# Mutating a nanobody against DivK

The surface this nanobody covers on DivK, a bacterial cell cycle response regulator, runs from a helix near the end of the chain, across a neighboring strand and loop, to another helix. Nothing here comes from a binding experiment: structures and outcomes alike are predictions.

Target: MAKILIIEDNITNMKLASFLLERYGHTVLQAMEAETGQQLAQKEKPDLILMDIQLPDRDGLTLTRMLKSDPATTSIKIIALTAFVMKGDEEKIRAAGCDGYIAKPFHHQEFMAVIEAALT

Starting nanobody: QVQLQESGGGLVQAGGSLRLSCAAAGRDFILKIEGWFRQAPGKEREFVGTMVIAKGRIYYADSVKGRFIISRDNAKNTVYLQMNSLKPEDTAVYYCAALVRLVGESSLRWYWGQGTQVTVSS

This is the structural model for those sequences.
Amino acid sequence: MAKILIIEDNITNMKLASFLLERYGHTVLQAMEAETGQQLAQKEKPDLILMDIQLPDRDGLTLTRMLKSDPATTSIKIIALTAFVMKGDEEKIRAAGCDGYIAKPFHHQEFMAVIEAALT
Amino acid sequence: QVQLQESGGGLVQAGGSLRLSCAAAGRDFILKIEGWFRQAPGKEREFVGTMVIAKGRIYYADSVKGRFIISRDNAKNTVYLQMNSLKPEDTAVYYCAALVRLVGESSLRWYWGQGTQVTVSS
């Protein structure tokens, strides 16, 4: 069991991800905006963050760089949620410090496999 | 660099069985996931099933659950897909896929085989 923060402004994606993670015994924290997500990451120190790259108030890659540069949060695993998996996009995601990515829309079992791999 | 070598595809009648294998070779990586995706003509690549190596947990797509069985030979870094009760809709190119962490890197990367054709005739 892990504590997982989801930073995602799309309600459908948030509900699906939360349902899957809770079904597998994880504790889920939710943030609809980057600022709320940053505050929860700092306060709650989750084991993993699912980071939507496109957020209403701030670029998710910018938030990733901020969290990875701060000693208090640098150890948190960050998996990007992205609509695109082109080669240029993967390089940007990795350069920002993400520990991996999951393409949207999610295939349920694939999603869980990647999350479990990232936690181990 | 990781190399994936698939084998075992072919033509089979509906109701029949095939066994696919995929060996992961190379140096300086930690294998996190090994498994299978497939792509039928005109469709997007579809998750079939995979094993999370550290825990041995296996995930299957609903469309194949109960008919396909994933197993692994850890000593050989080889995953197997036993496909039973095959249907014409299982016809596709089957791709071995691995999610790895390269030694010296923190991020996970996907590697893919070249694919093997499975054709199920009625």
């Amino acid at each position: 069991m892990a504590k997982i923060l989801i930073i995602e402004d799309n309600i459908t994606n948030m509900k699906l991800a939360s349902f899957l993670l809770e079904r597998y015994g994880h504790t889920v924290l939710q943030a609809m905006e980057a600022e709320t997500g940053q505050q929860l990451a700092q306060k709650e120190k989750p084991d993993l963050i699912l980071m939507d790259i496109q957020l209403p108030d701030r670029d998710g890659l910018t938030l990733t760089r901020m969290l990875k540069s701060d000693p208090a949060t640098t150890s948190i695993k960050i998996i990007a949620l992205t609509a695109f998996v082109m080669k240029g996009d993967e390089e940007k995601i990795r350069a920002a410090g993400c520990d991996g990515y999951i393409a949207k829309p999610f295939h349920h079992q694939e999603f869980m496999a990647v999350i479990e791999a990232a936690l181990t | 660099q990781v190399q994936l070598q698939e084998s075992g595809g072919g033509l089979v009648q509906a109701g029949g069985s095939l066994r696919l294998s995929c060996a992961a070779a190379g140096r300086d990586f930690i294998l996190k996931i090994e498994g299978w995706f497939r792509q039928a003509p005109g469709k997007e690549r579809e998750f079939v099933g995979t094993m999370v190596i550290a825990k041995g947990r296996i995930y299957y797509a609903d469309s194949v659950k109960g008919r396909f069985i994933i197993s692994r030979d850890n000593a050989k870094n080889t995953v197997y897909l036993q496909m039973n009760s095959l249907k014409p809709e299982d016809t596709a190119v089957y791709y071995c896929a691995a999610l790895v962490r390269l030694v010296g890197e923190s991020s996970l990367r996907w590697y893919w085989g070249q694919g093997t054709q499975v054709t199920v005739s009625s």

Numbering is sequential along each chain and follows no antibody scheme. Mutations are always in the binder, and each design is compared with the baseline, the best design so far.

## V52Y/R109Q

What happens with V52Y in CDR2 and R109Q in CDR3? The design comes out far behind in the prediction. Binder Val52 originally rests on the target helix at Ala113 and Glu116, while binder Arg109 lies against the target's similarly charged Arg94. The mutant cannot be placed with confidence. Tyrosine may be too bulky for the valine's spot, but the mutations are not tested separately.

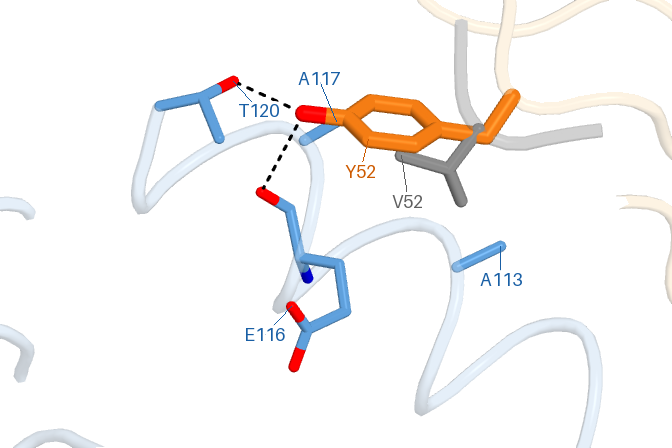
V52Y near target Ala113, Glu116 and Ala117, with the old side chain gray, the new one orange and target residues blue. Throughout, dashed lines are the polar contacts of just the one model drawn; only those that persist from model to model count as bonds in the text.

## S106R

How does S106R in CDR3 fare? It comes out ahead and becomes the baseline. Serine and arginine both only graze target Asp99, so the contacts leave the gain unexplained, although a positive charge near an aspartate is plausibly favorable.

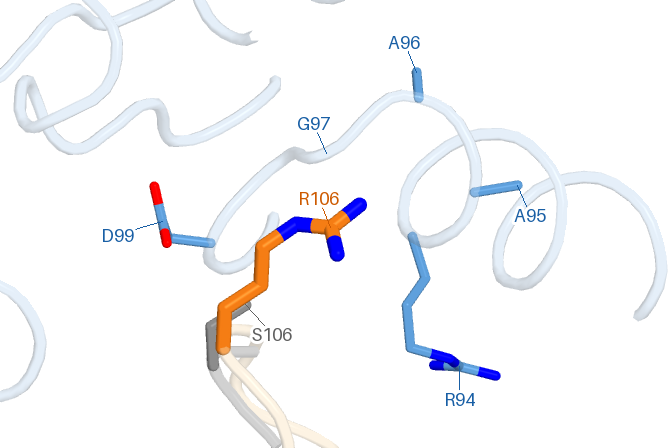
S106R with target Arg94, Gly97 and Asp99.

## V52M/R106L

And if V52M is paired with R106L? The prediction puts this design far behind. Binder Val52's fit against target Ala113 and Glu116, and binder Arg106's light touch on target Asp99, give way to a complex with no reliable arrangement. Both large setbacks involve a bigger residue 52, which suggests limited room, though removing the arginine could also contribute.

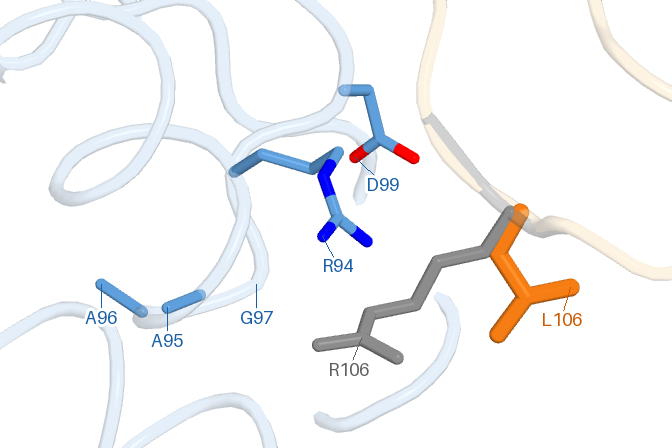
R106L with target Arg94, Gly97 and Asp99.

## L99F

What does an aromatic ring do in CDR3, with L99F? The design comes out behind. Binder Leu99 only brushes target Val114 and Ala117, whereas phenylalanine settles against Val114. Elsewhere, binder Lys32 loses contact with target Ala117, and binder Ser107 trades packing against target Asp99 for a hydrogen bond to the Cys98 backbone. The ring may gain its contact at its neighbors' expense.

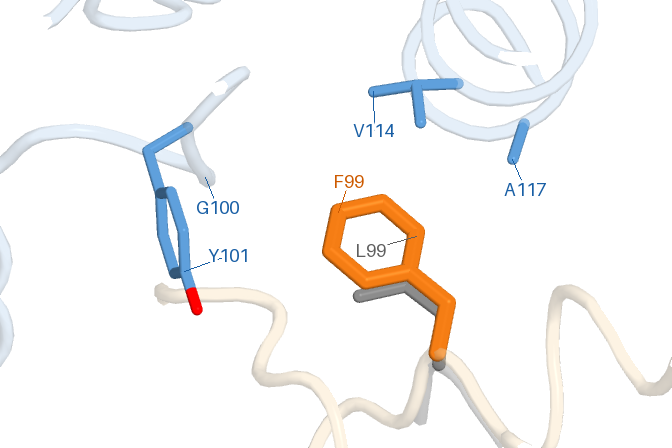
L99F with target Tyr101, Val114 and Ala117.

## K55L/L108M

Where does K55L/L108M, spanning CDR2 and CDR3, land? Ahead in the prediction, so both mutations are carried forward. Binder Lys55 lies against target Glu116, and leucine reaches Thr120 as well. Binder Met108 keeps the leucine's contact with target Ala118 and its backbone hydrogen bond to the Asp99 backbone. Binder Ser107 gains a hydrogen bond to the target's Cys98 backbone, while binder Val52 loses touch with Glu116. Broader nonpolar packing may help, but neither mutation can claim the credit alone.

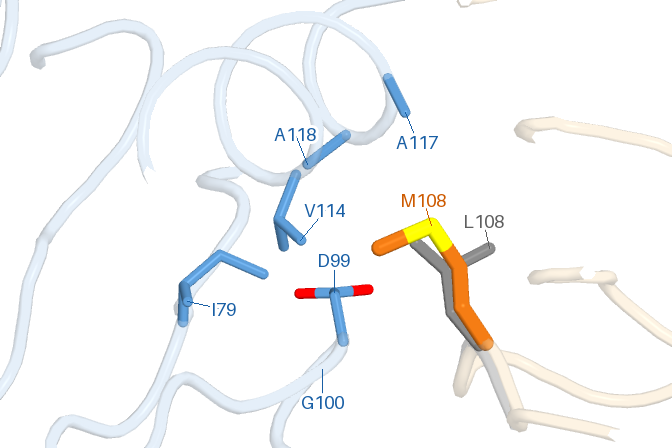
L108M with target Ile79, Asp99, Ala117 and Ala118.

## R106T/S107T

What about neighboring threonines in CDR3, R106T/S107T? The design comes out level with the baseline, which stays. In this baseline, binder Arg106 touches target Asp99 and the positively charged Lys68; threonine keeps only Asp99. Binder Thr107 retains the serine's contact with target Arg94 and hydrogen bond to the Cys98 backbone, adding packing against Cys98 and Asp99. Neither the extra contact nor relief from like charges brings a net gain.

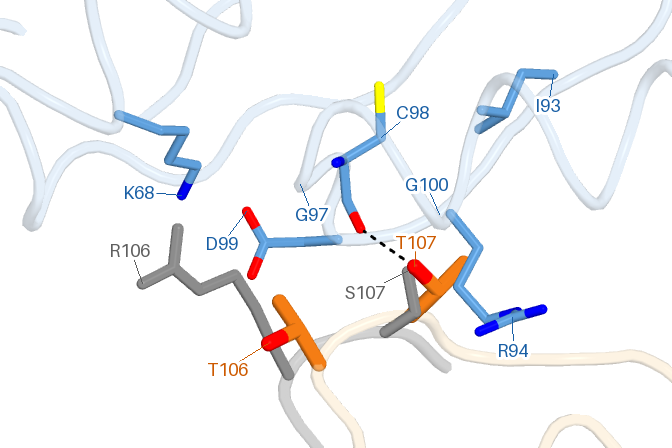
R106T/S107T with target Lys68, Arg94, Cys98 and Asp99.

## L55T/S107L

Suppose one side chain turns polar and another nonpolar, as in L55T/S107L? This design comes out ahead and takes over as the baseline. Binder Thr55 gives up the leucine's contact with target Thr120 but hydrogen-bonds to Glu116. Binder Leu107 forgoes the serine's hydrogen bond and spreads across target Arg94, Cys98, Asp99 and Gly100. The binder's Lys32 also gains a hydrogen bond to the target's Ala117 backbone, its Val52 regains Glu116, and its Arg106 reaches Cys98. A hydroxyl suits a carboxylate, and leucine covers more surface than serine, so either mutation could be responsible.

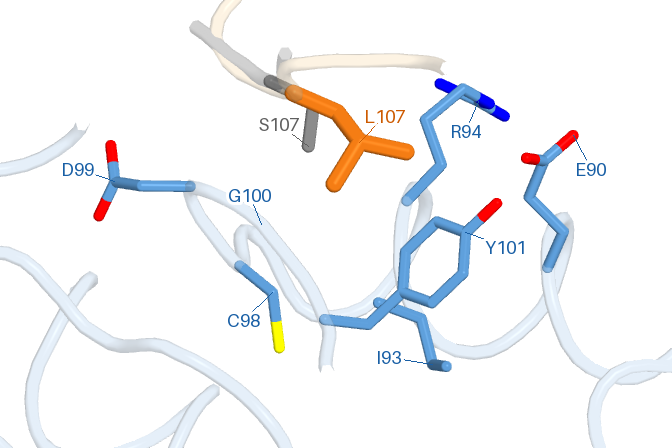
S107L with target Arg94, Cys98, Asp99 and Gly100.

## L107P/R109Q

How does CDR3 respond to L107P/R109Q? The design falls far behind in the prediction. Of the target patch under binder Leu107, proline touches only Arg94. Binder Arg109, which in this baseline forms a salt bridge with target Glu90, becomes a glutamine without a lasting partner, and binder Val52 loses target Ala117. Proline restricts the backbone and may distort the loop, though the lost salt bridge could matter too.

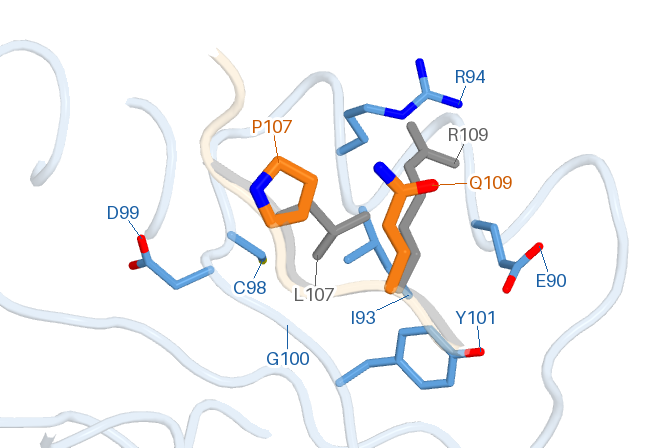
L107P/R109Q with target Glu90, Arg94, Cys98 and Asp99.

## V100I/R109Q

What if R109Q comes with V100I, also in CDR3? The result is a tie, and the baseline holds. Binder residue 100 makes no persistent target contact as valine or isoleucine. Binder Gln109 replaces the salt bridge to target Glu90, and the like charge beside Arg94, with hydrogen bonds to both. Glutamine seems acceptable here, which points toward Pro107 and Tyr52 as the likelier causes of the earlier setbacks with R109Q.

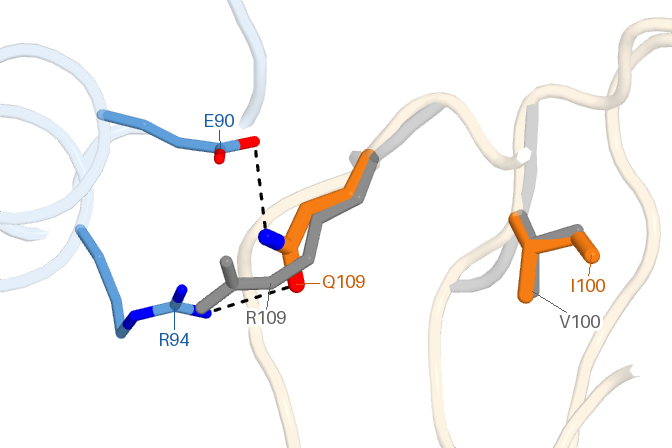
V100I/R109Q with target Glu90 and Arg94.

## R57T

What is the effect of R57T in CDR2? The design is neither ahead nor behind, and is not kept. Binder Arg57 forms a salt bridge with target Glu116; threonine still lies against that glutamate and hydrogen-bonds to it. A positive charge appears optional here.

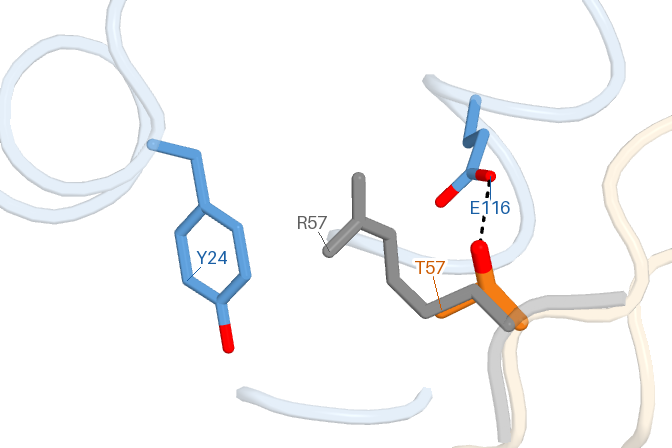
R57T with target Tyr24 and Glu116.

## L99F on the current baseline

How does L99F fare in its new surroundings? This time it comes out even, leaving the baseline unchanged. Leucine and phenylalanine both rest on target Val114. Binder Arg109 gains packing against target Glu90, and binder Trp110 a backbone hydrogen bond to target Tyr101. However, binder Lys32 loses its hydrogen bond to target Ala117, and binder Met108 its contact there. These shifts may cancel; in neither setting does the ring help.

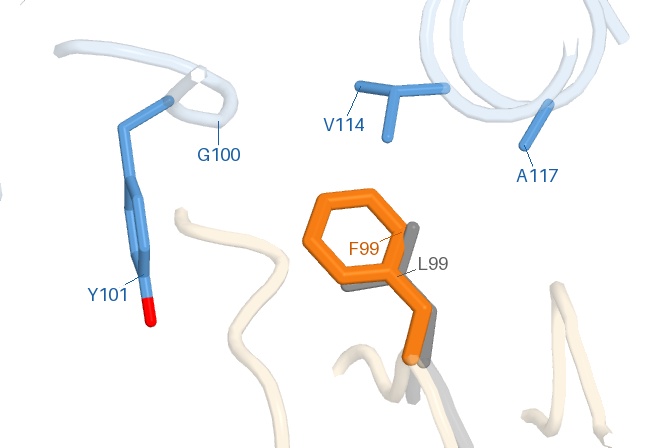
L99F with target Tyr101, Val114 and Ala117.

## Y59F

What follows when Y59F removes a hydroxyl from CDR2? The prediction is about the same, so tyrosine stays. The binder's ring still lies against target Tyr24, Gln109, Met112 and Ala113, and only its hydrogen bond to Glu116 disappears. That bond seems dispensable, perhaps because binder Thr55 and Arg57 also engage the glutamate.

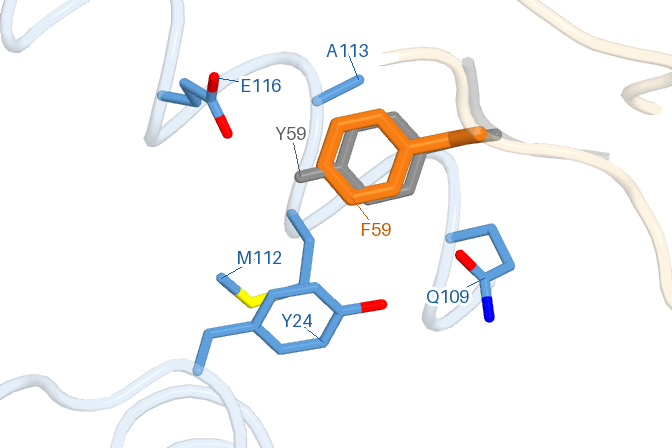
Y59F with target Tyr24, Gln109, Met112, Ala113 and Glu116.

## I33F/R57G

What comes of I33F in CDR1 together with R57G? The design comes out far behind. Binder Ile33 covers target Ala113, Val114 and Ala117, but phenylalanine keeps only Ala113, and glycine abandons binder Arg57's salt bridge to Glu116. The binder's Phe47, Val52 and Tyr59 lose target Glu110, Ala117 and Gln109 respectively, although its Arg106 and Leu107 gain contacts with target Gly97 and Tyr101. The ring may pry the binder off the helix, or glycine may loosen CDR2.

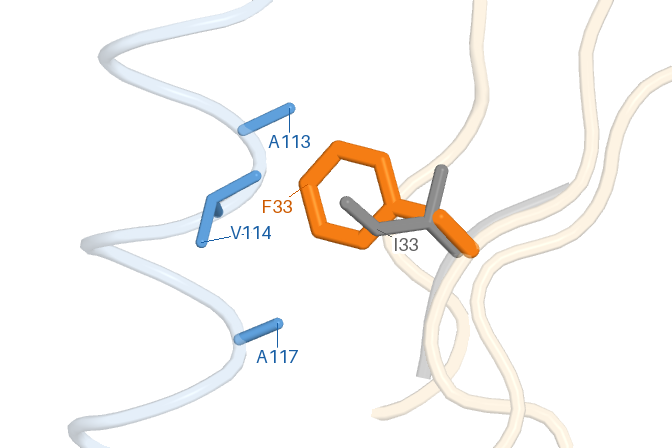
I33F with target Ala113, Val114 and Ala117.

## E34R/R109Q

And a charge reversal in CDR1 alongside the glutamine, E34R/R109Q? This design finishes level and is set aside. Binder residue 34 has no stable target contact with either charge. Binder Gln109 only skims target Glu90 and Arg94, while binder Glu105 forms a new salt bridge with Arg94, possibly offsetting the one lost with Glu90.

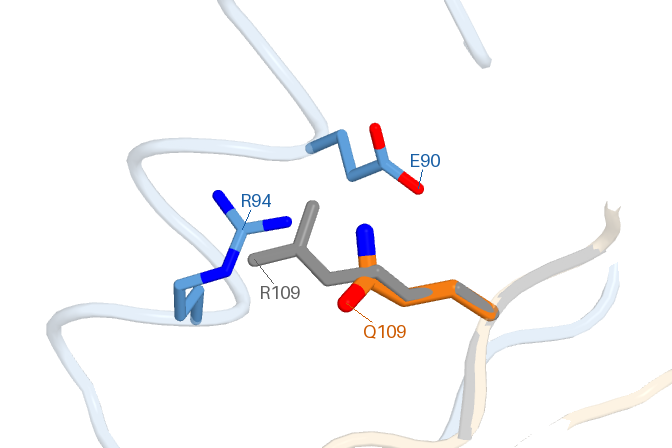
R109Q with target Glu90 and Arg94.

## R57L

What happens when R57L makes this position nonpolar? Again the prediction hardly moves, and the baseline remains. Binder Leu57 only grazes target Glu116, so the salt bridge goes, as do the hydrogen bonds from binder Thr55 and Tyr59 and the packing of Thr55 there. Surprisingly, these polar contacts seem to add little overall, perhaps because water serves the glutamate about as well.

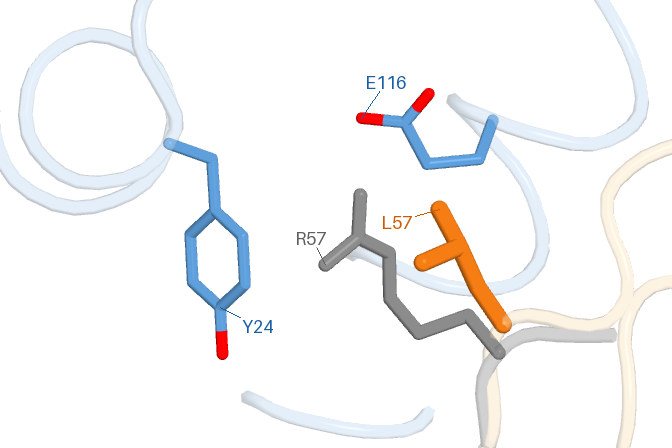
R57L with target Tyr24 and Glu116.

## What this target wants

The best design carries K55T/S106R/S107L/L108M relative to the start. It comes out far ahead of that start in the prediction, with a confidently modelled interface.

Final nanobody: QVQLQESGGGLVQAGGSLRLSCAAAGRDFILKIEGWFRQAPGKEREFVGTMVIATGRIYYADSVKGRFIISRDNAKNTVYLQMNSLKPEDTAVYYCAALVRLVGERLMRWYWGQGTQVTVSS

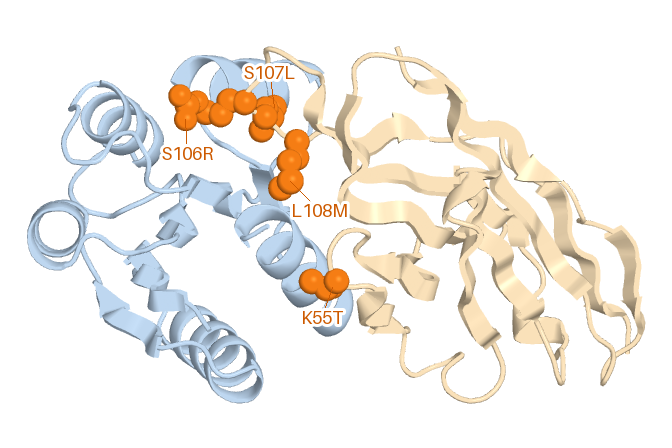
The final complex, with the target pale blue, the binder pale orange and the side chains that differ from the start as orange spheres.

Along the target helix, the predictions favor modest aliphatic side chains: binder Ile33, Val52 and Leu99 over target Ala113, Val114 and Ala117. Aromatics flank them, with binder Phe37 and Phe47 against target Glu110 and either tyrosine or phenylalanine at binder 59. Binder Lys32 hydrogen-bonds to target Ala117 and Thr120, and binder Thr55 to Glu116.

In CDR3, the favored combination has Leu107 spread over target Arg94 and Cys98 through Gly100, with Met108 against target Ala117 and Ala118 and its backbone bonded to Asp99. Binder Arg106, the only mutation to come out ahead alone, ends up in a salt bridge with target Asp99, though threonine ties when paired with S107T. Charge seems optional at binder 57 and 109.

The predictions argue for avoiding larger residues at binder 33 and 52, proline at 107, and possibly glycine at 57 and leucine at 106, although each was tried only alongside another mutation. Phenylalanine at binder 99 offers no predicted benefit.